Nanobody design against a Bacillota carrier domain

The starting design was a 120-residue nanobody, modelled with its three CDR loops and part of its framework against a carrier domain-containing protein from Bacillota.

Target sequence: MKELMEILEDLLPGIPLEGRTDLVESGDLDSMTILNLISDISDEFDVEIPVSEVVPENFQSPEAIMALIEKLQ

Starting nanobody: QVQLQESGGGLVQAGGSLRLSCAASGSVSDFAVAGWYRQAPGKEREQVAGIFVNGSTVYADSVKGRFTISRDNDTVYLQMNSLKPEDTAVYYCAAAFADERSGYRLYIYWGQGTQVTVSS

Folding the sequences together gives this model.
């Protein structure tokens, strides 16, 4: 989780992350940022995210993103 | 190498419509996620619309109800209705592709941009 939060803070500077469940819906985490996030997660956690998992619900919160990572490890 | 090519931009009067297309050159499987972005002079680039592999869409509040993002196999569209002068910007498409030959690693591709100008 700490490593994920560092990645998110780098990608979304100045965006509050605590308790968020609407990162994609709000527009803070847009499609381009999701692509960069996938690249950074793949490198940090040594996972490959399948195309089928690239859906809004997996990226709405830091907790949802971490759950996706843990599922793929 | 995959390249994205935008088309459909131009000059239109307020209240008019344009349809932007973004096509991949070369052989690609499917978009994992794609989006349309715009940048007006003196402003930061913003996401206008995004579409995910499952068909889910997201829109900026400023365009909801007026713009529709859609896709077929390797082409992404943006239907822009009820255009306003505030929509004037360079519009960019961006997409991630997974290629079987690349081992399903997603790569990010950007178009070069197409100008949309809405006159009053």
């Amino acid at each position: 989780m700490k490593e994920l939060m560092e990645i998110l803070e780098d990608l979304l500077p100045g965006i509050p992350l605590e308790g968020r469940t609407d990162l994609v819906e709000s527009g803070d985490l847009d499609s381009m940022t999701i692509l960069n996030l996938i690249s950074d997660i793949s490198d940090e956690f040594d996972v490959e995210i399948p195309v089928s998992e690239v859906v809004p619900e997996n990226f709405q919160s830091p907790e949802a993103i971490m759950a996706l990572i843990e599922k793929l490890q | 190498q995959v390249q994205l090519q935008e088309s459909g931009g131009g000059l239109v009067q307020a209240g008019g419509s344009l349809r932007l297309s973004c096509a991949a050159s070369g052989s690609v499987s499917d978009f994992a996620v794609a989006g349309w972005y715009r940048q007006a002079p003196g402003k930061e680039r913003e996401q206008v619309a995004g579409i995910f592999v499952n068909g889910s869409t997201v829109y900026a509040d400023s365009v909801k109800g007026r713009f529709t993002i859609s896709r077929d196999n390797d082409t992404v569209y943006l239907q822009m209705n009820s255009l306003k002068p505030e929509d004037t910007a360079v519009y960019y498409c961006a997409a991630a592709f997974a290629d079987e030959r690349s081992g399903y690693r997603l790569y990010i591709y950007w178009g070069q941009g197409t100008q949309v100008t809405v006159s009053s």

Residues are numbered sequentially along each chain, not by an antibody scheme. All structures here were computed, and every binding outcome was judged from those models rather than measured.

The binder's framework residues Y37, Q47 and W110 met the target's D30–M32 stretch. CDR1 lay against target S31, L35, V51 and V54, while CDR2 covered target V24, I34, V51 and V54–P56. CDR3 rested on the target helix carrying L35, N36 and I38. Each variant was made from the current lead and compared with it.

1. L106→Y, in the binder's CDR3, ranked better. Leucine had reached only target I38. Tyrosine kept that contact, added target L35, V51 and V54, and hydrogen-bonded to the backbone of target I49 and V51. Its ring and hydroxyl seemed well matched to a hydrophobic patch bordered by free backbone groups. Nearby, binder Y104 also picked up target I49. This variant became the current lead.

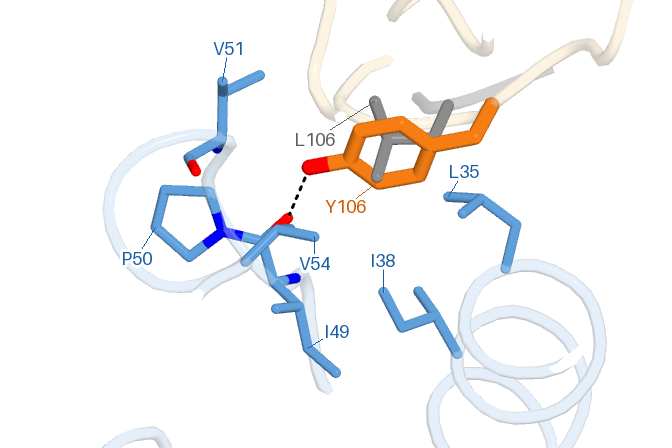
L106→Y beside target L35, I38, I49, P50, V51 and V54, with the old side chain gray, the new one orange and target residues blue. Here and below, any dashes link polar atoms that lie close in one sampled model; the discussion ignores those that don't recur across predictions.

2. With I108→G, also in CDR3, the modelled interaction got stronger. Isoleucine had rested on target M32 and L35, which glycine hardly reached, and binder V33 lost contact with both as well. However, the backbone of binder A34 gained a hydrogen bond to target S31. Removing bulk may have let the binder settle more favorably. The change was carried forward alongside Y106.

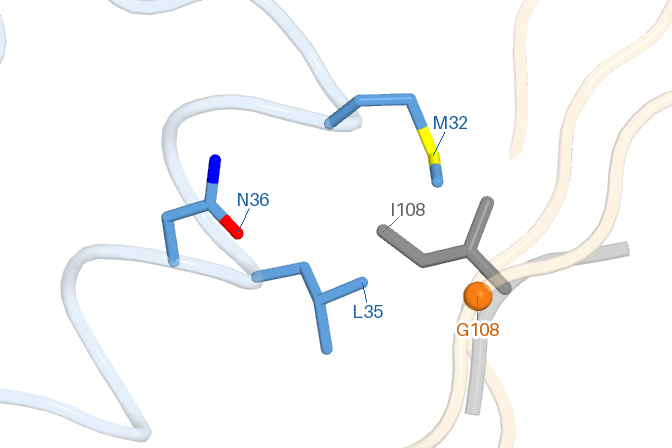
I108→G with target M32, L35 and N36.

3. F52→T, in CDR2, was expected to hurt badly. Phenylalanine had spanned a hydrophobic cluster of target V24, I34, V54, V55 and P56. Threonine retained only P56, and binder A32 lost target V54. A short, polar side chain apparently could not cover this surface, so F52 stayed.

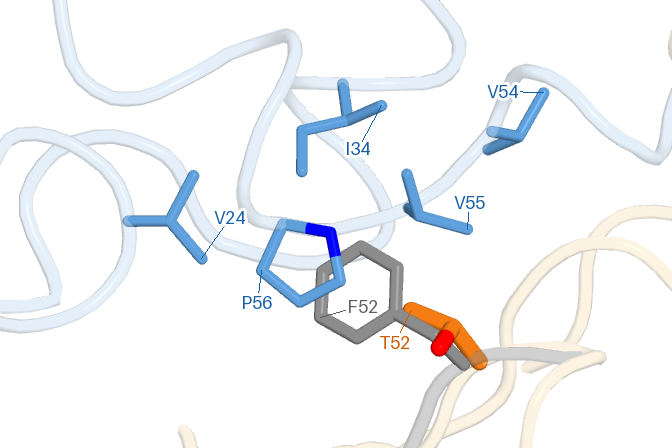
F52→T with target V24, I34, V54, V55 and P56.

4. Y106→H ranked worse than the current lead. Histidine still met target I38 and V51 and bonded to the I49 backbone. It gave up target L35 and V54, along with the backbone hydrogen bonds that tyrosine made to P50 and V51 in this lead. The smaller, more polar ring probably filled the site only partly, and tyrosine was retained.

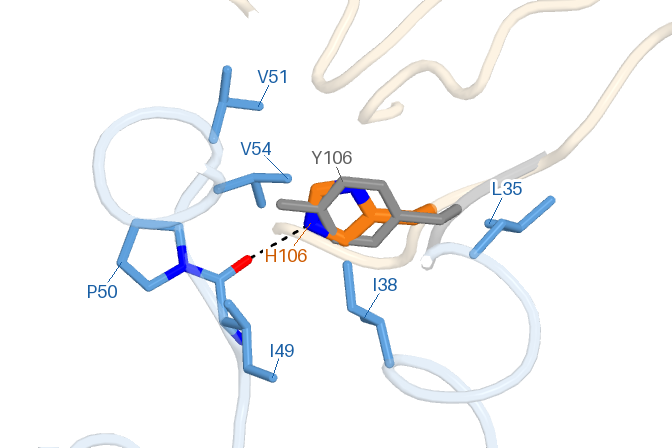
Y106→H with target L35, I38, I49, P50, V51 and V54.

5. A34→V, in CDR1, left the ranking about the same. Alanine's backbone hydrogen bond to target S31 was no longer seen, and valine only grazed that residue. This suggested that the bond alone did not explain the gain from G108. The lead kept alanine.

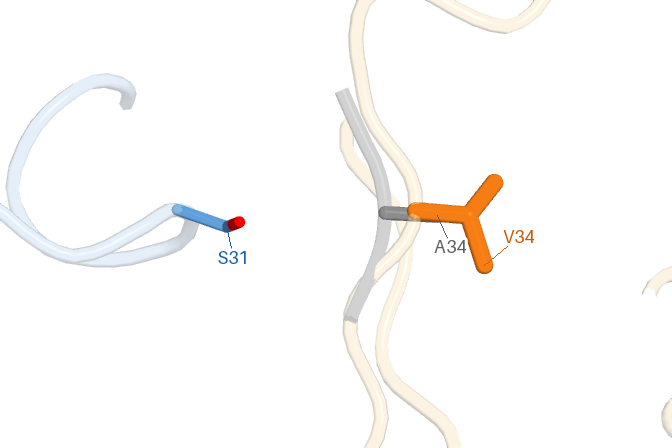
A34→V with target S31.

6. S29→G, in CDR1, was expected to help. Neither residue made lasting contact with the target, so the effect was presumably indirect. Binder D30 and A32 gained contact with target V51, and binder V33 with target V54, while binder V53 drew away from target V51. Glycine permits backbone angles that other residues disfavor, which may have let CDR1 lie closer. The current lead now carried G29, Y106 and G108.

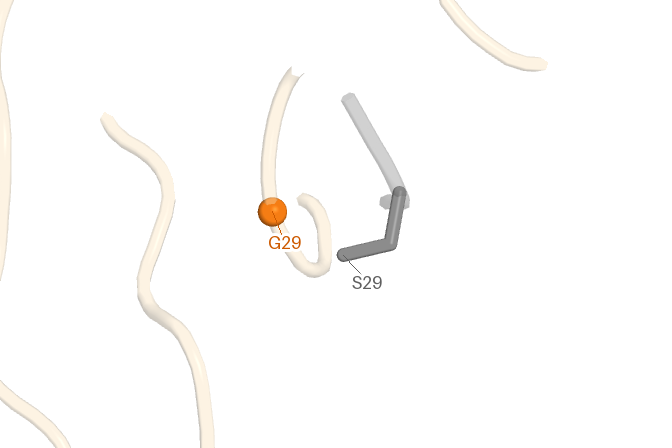
S29→G, with the old binder laid onto the new pose and no target residue near enough to draw.

7. The modelled interaction got weaker with A32→L in CDR1. Leucine touched the same target residues as alanine, V51 and V54, but other contacts disappeared: binder D30 lost target V51, binder V33 lost target V54, and binder Y106 lost target L35. The extra bulk probably wedged the surfaces apart, and the change was dropped.

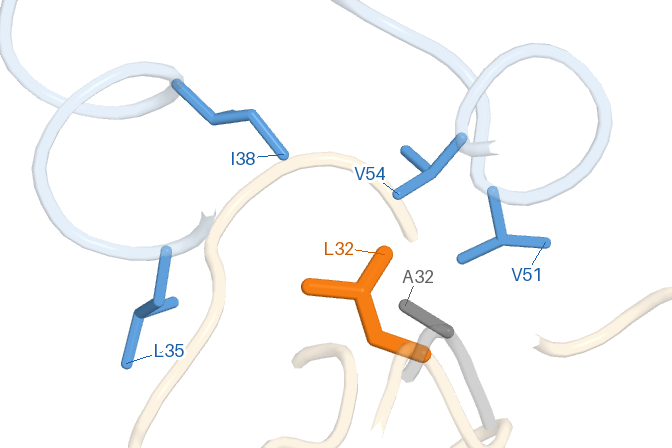
A32→L with target L35, I38, V51 and V54.

8. V53→Y, in CDR2, ranked about level with the current lead. Valine had only skimmed target V51, S52, V54 and V55. Tyrosine lay against V51 and S52, and its backbone hydrogen-bonded to that of target V54. These added contacts brought no predicted advantage, so valine remained.

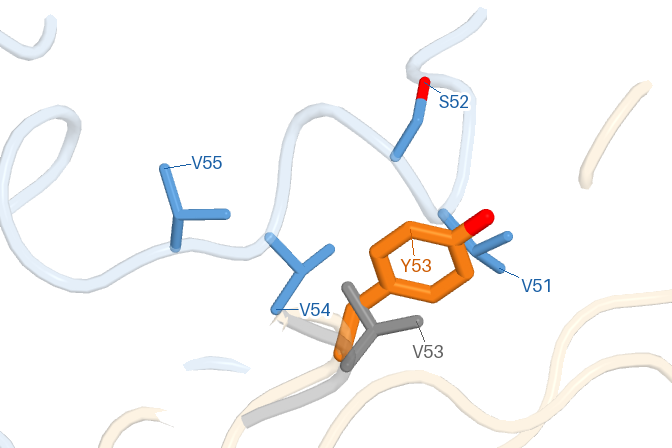
V53→Y with target V51, S52, V54 and V55.

9. Y106→S ranked far worse. Tyrosine had contacted target L35, I38, I49, V51 and V54 and bonded to the I49–V51 backbone, whereas serine merely brushed L35. Both have a hydroxyl, but serine evidently lacked the length to deliver it and the ring to cover the hydrophobic patch. The lead kept Y106.

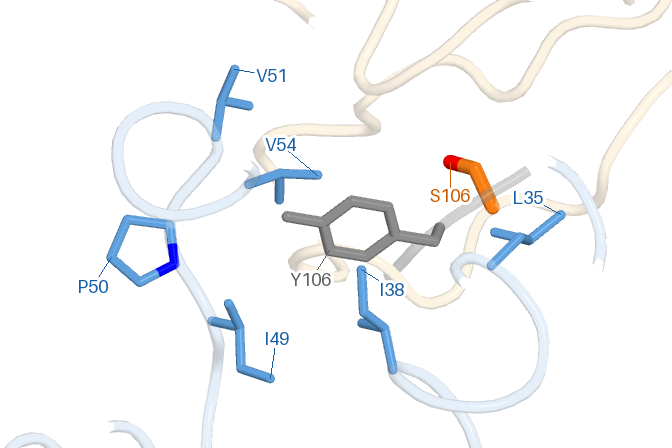
Y106→S with target L35, I38, I49, P50, V51 and V54.

10. V53→I made no real difference to the modelled interaction and was not adopted. Like valine, isoleucine had only glancing contact with target V51, S52, V54 and V55. Together with the tyrosine variant, this suggested a tolerant position where added size earned little.

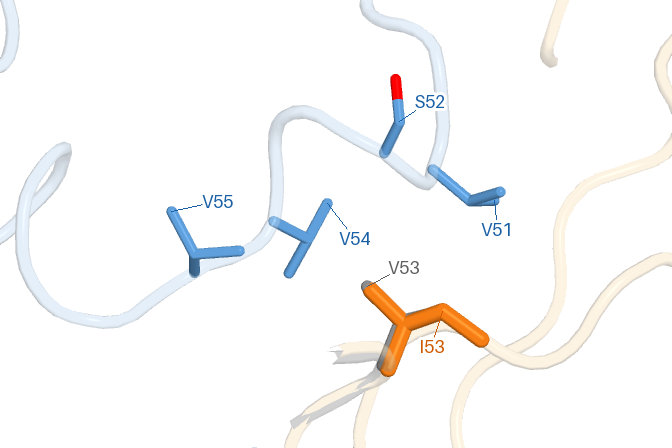
V53→I with target V51, S52, V54 and V55.

11. S56→G, in CDR2, was expected neither to help nor to hurt. Serine's contact with target P56 largely vanished, while binder Y37 gained a hydrogen bond to the backbone of target S31. Either the serine contact mattered little or the two effects offset each other. Serine stayed.

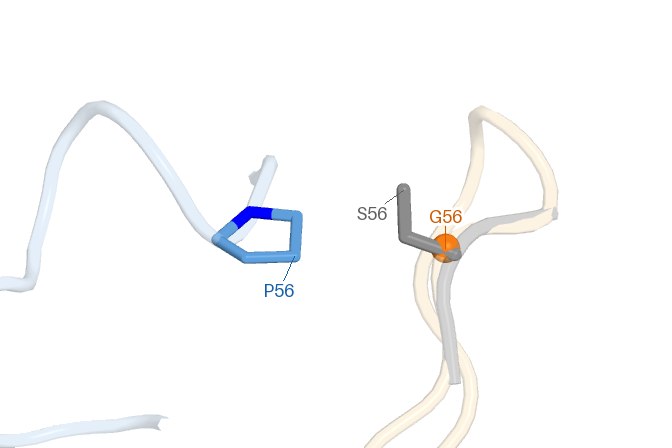
S56→G with target P56.

12. For Y104→F, in CDR3, the ranking was essentially unchanged. Tyrosine had lain along target E48, I49 and P50, and phenylalanine kept the latter two. The hydroxyl and the E48 contact therefore looked dispensable, but the lead retained tyrosine.

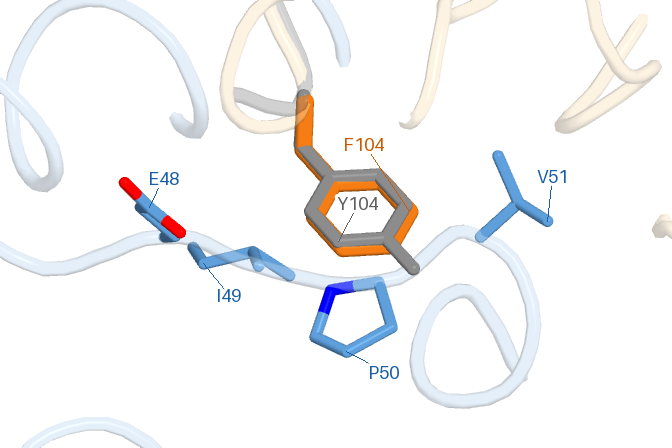
Y104→F with target E48, I49, P50 and V51.

13. F52→L weakened the modelled interaction. Leucine held on to target V54, V55 and P56 but missed V24 and I34. Target V54 also exchanged its contact with binder V33 for one with binder V53. Leucine cost less than threonine had, consistent with a site that rewarded hydrophobic size and reach. Phenylalanine was kept.

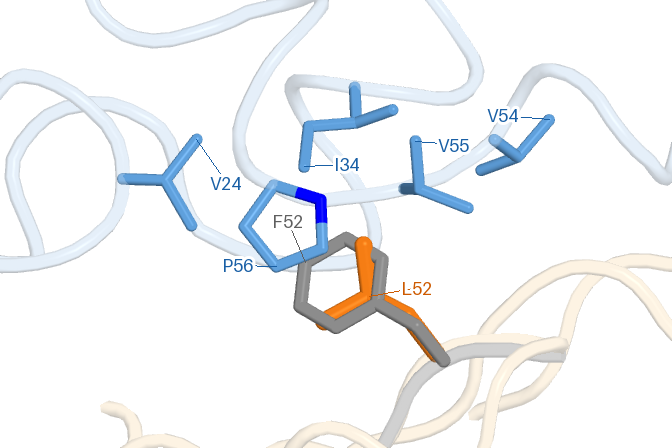
F52→L with target V24, I34, V54, V55 and P56.

14. Y104→H ranked much the same as the current lead and was not carried forward. Histidine preserved the contacts with target E48, I49 and P50. Unlike position 106, this site seemed content with a smaller, more polar ring.

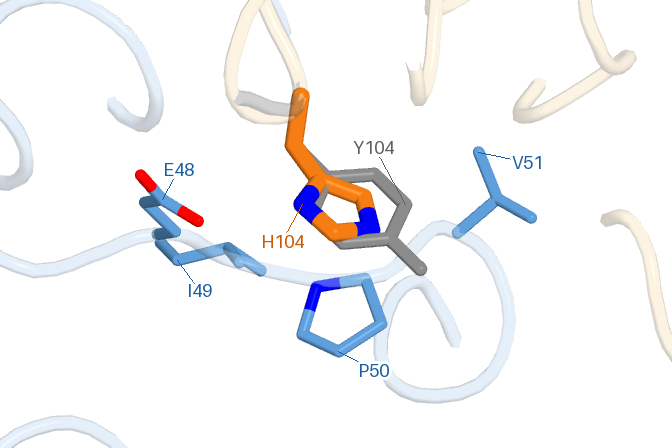
Y104→H with target E48, I49, P50 and V51.

15. After G103→A, in CDR3, the modelled interaction was about as strong as before. The added methyl group firmed up a faint contact with target E48, and binder Y37 bonded to the target S31 backbone. A small nonpolar contact with a charged loop residue probably offered little, and glycine remained.

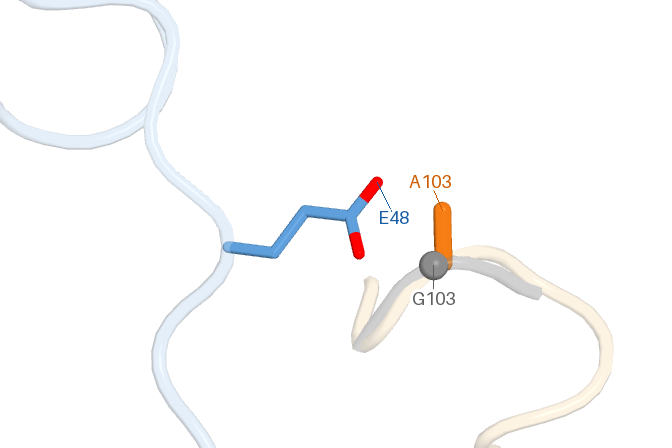
G103→A with target E48.

16. V33→A, in CDR1, was expected to hurt severely. Valine had sat against target S31 and V54, both of which alanine scarcely reached, and binder F52 lost target V55. The branched side chain may have both filled space between the proteins and supported F52. The lead kept valine.

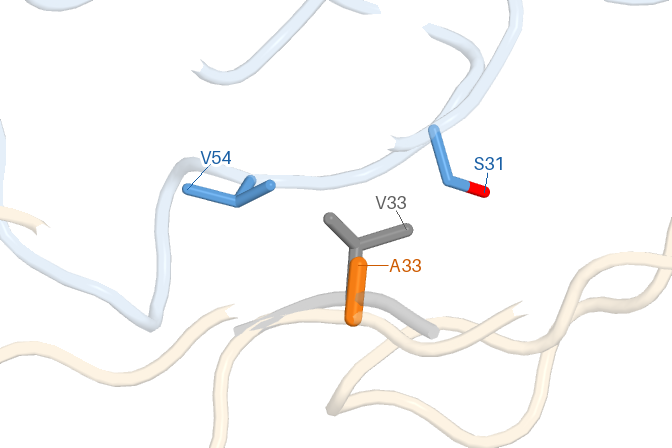
V33→A with target S31 and V54.

17. Y109→R, in CDR3, did not appreciably shift the ranking. Both side chains had only marginal contact with target M32, so the new charge presumably had little to act on. Binder Y37 again gained its bond to the target S31 backbone, without net predicted benefit. The change was not kept.

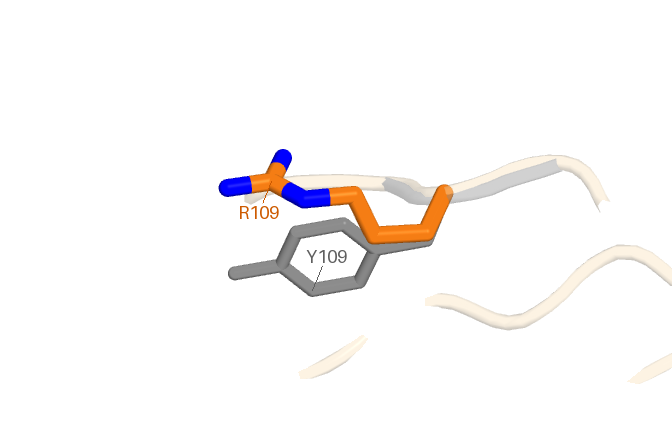
Y109→R, with no target residue near enough to draw.

The best design overall was variant 6, combining L106→Y, I108→G and S29→G. It ranked far better than the starting nanobody, and its interface was predicted with confidence.

Final sequence: QVQLQESGGGLVQAGGSLRLSCAASGSVGDFAVAGWYRQAPGKEREQVAGIFVNGSTVYADSVKGRFTISRDNDTVYLQMNSLKPEDTAVYYCAAAFADERSGYRYYGYWGQGTQVTVSS

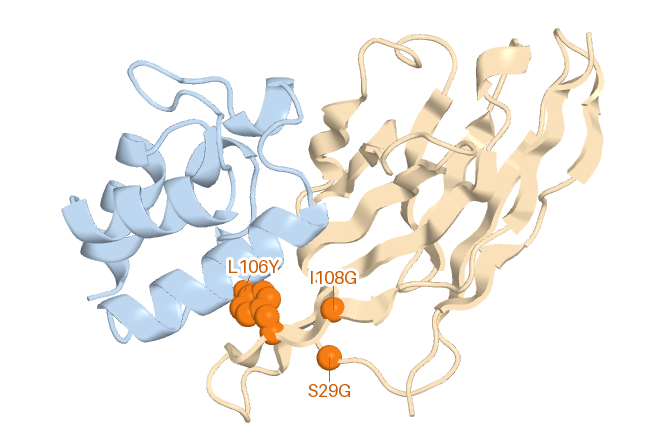
The whole final complex, with the target pale blue, the binder pale orange and side chains that differ from the start as orange spheres.

For this target, the predictions favored an interface carried by binder positions 106, 52 and 33. Tyrosine suited 106, covering the hydrophobic patch around target L35, I38 and V51 while hydrogen-bonding to the I49–V51 backbone. Phenylalanine suited 52, reaching across target V24, I34 and V54–P56. At 33, a branched hydrophobic valine was preferred against target S31 and V54. Framework residues Y37, Q47 and W110 continued to meet target D30–M32, though they were never varied.

Around these anchors, the predictions favored small residues: glycine at binder positions 29 and 108, and alanine at 32. Positions 34, 53, 56, 103, 104 and 109 tolerated the changes tried without gaining from them. The models argued against shrinking the anchors, adding bulk at 32, or assuming that an extra contact must strengthen predicted binding.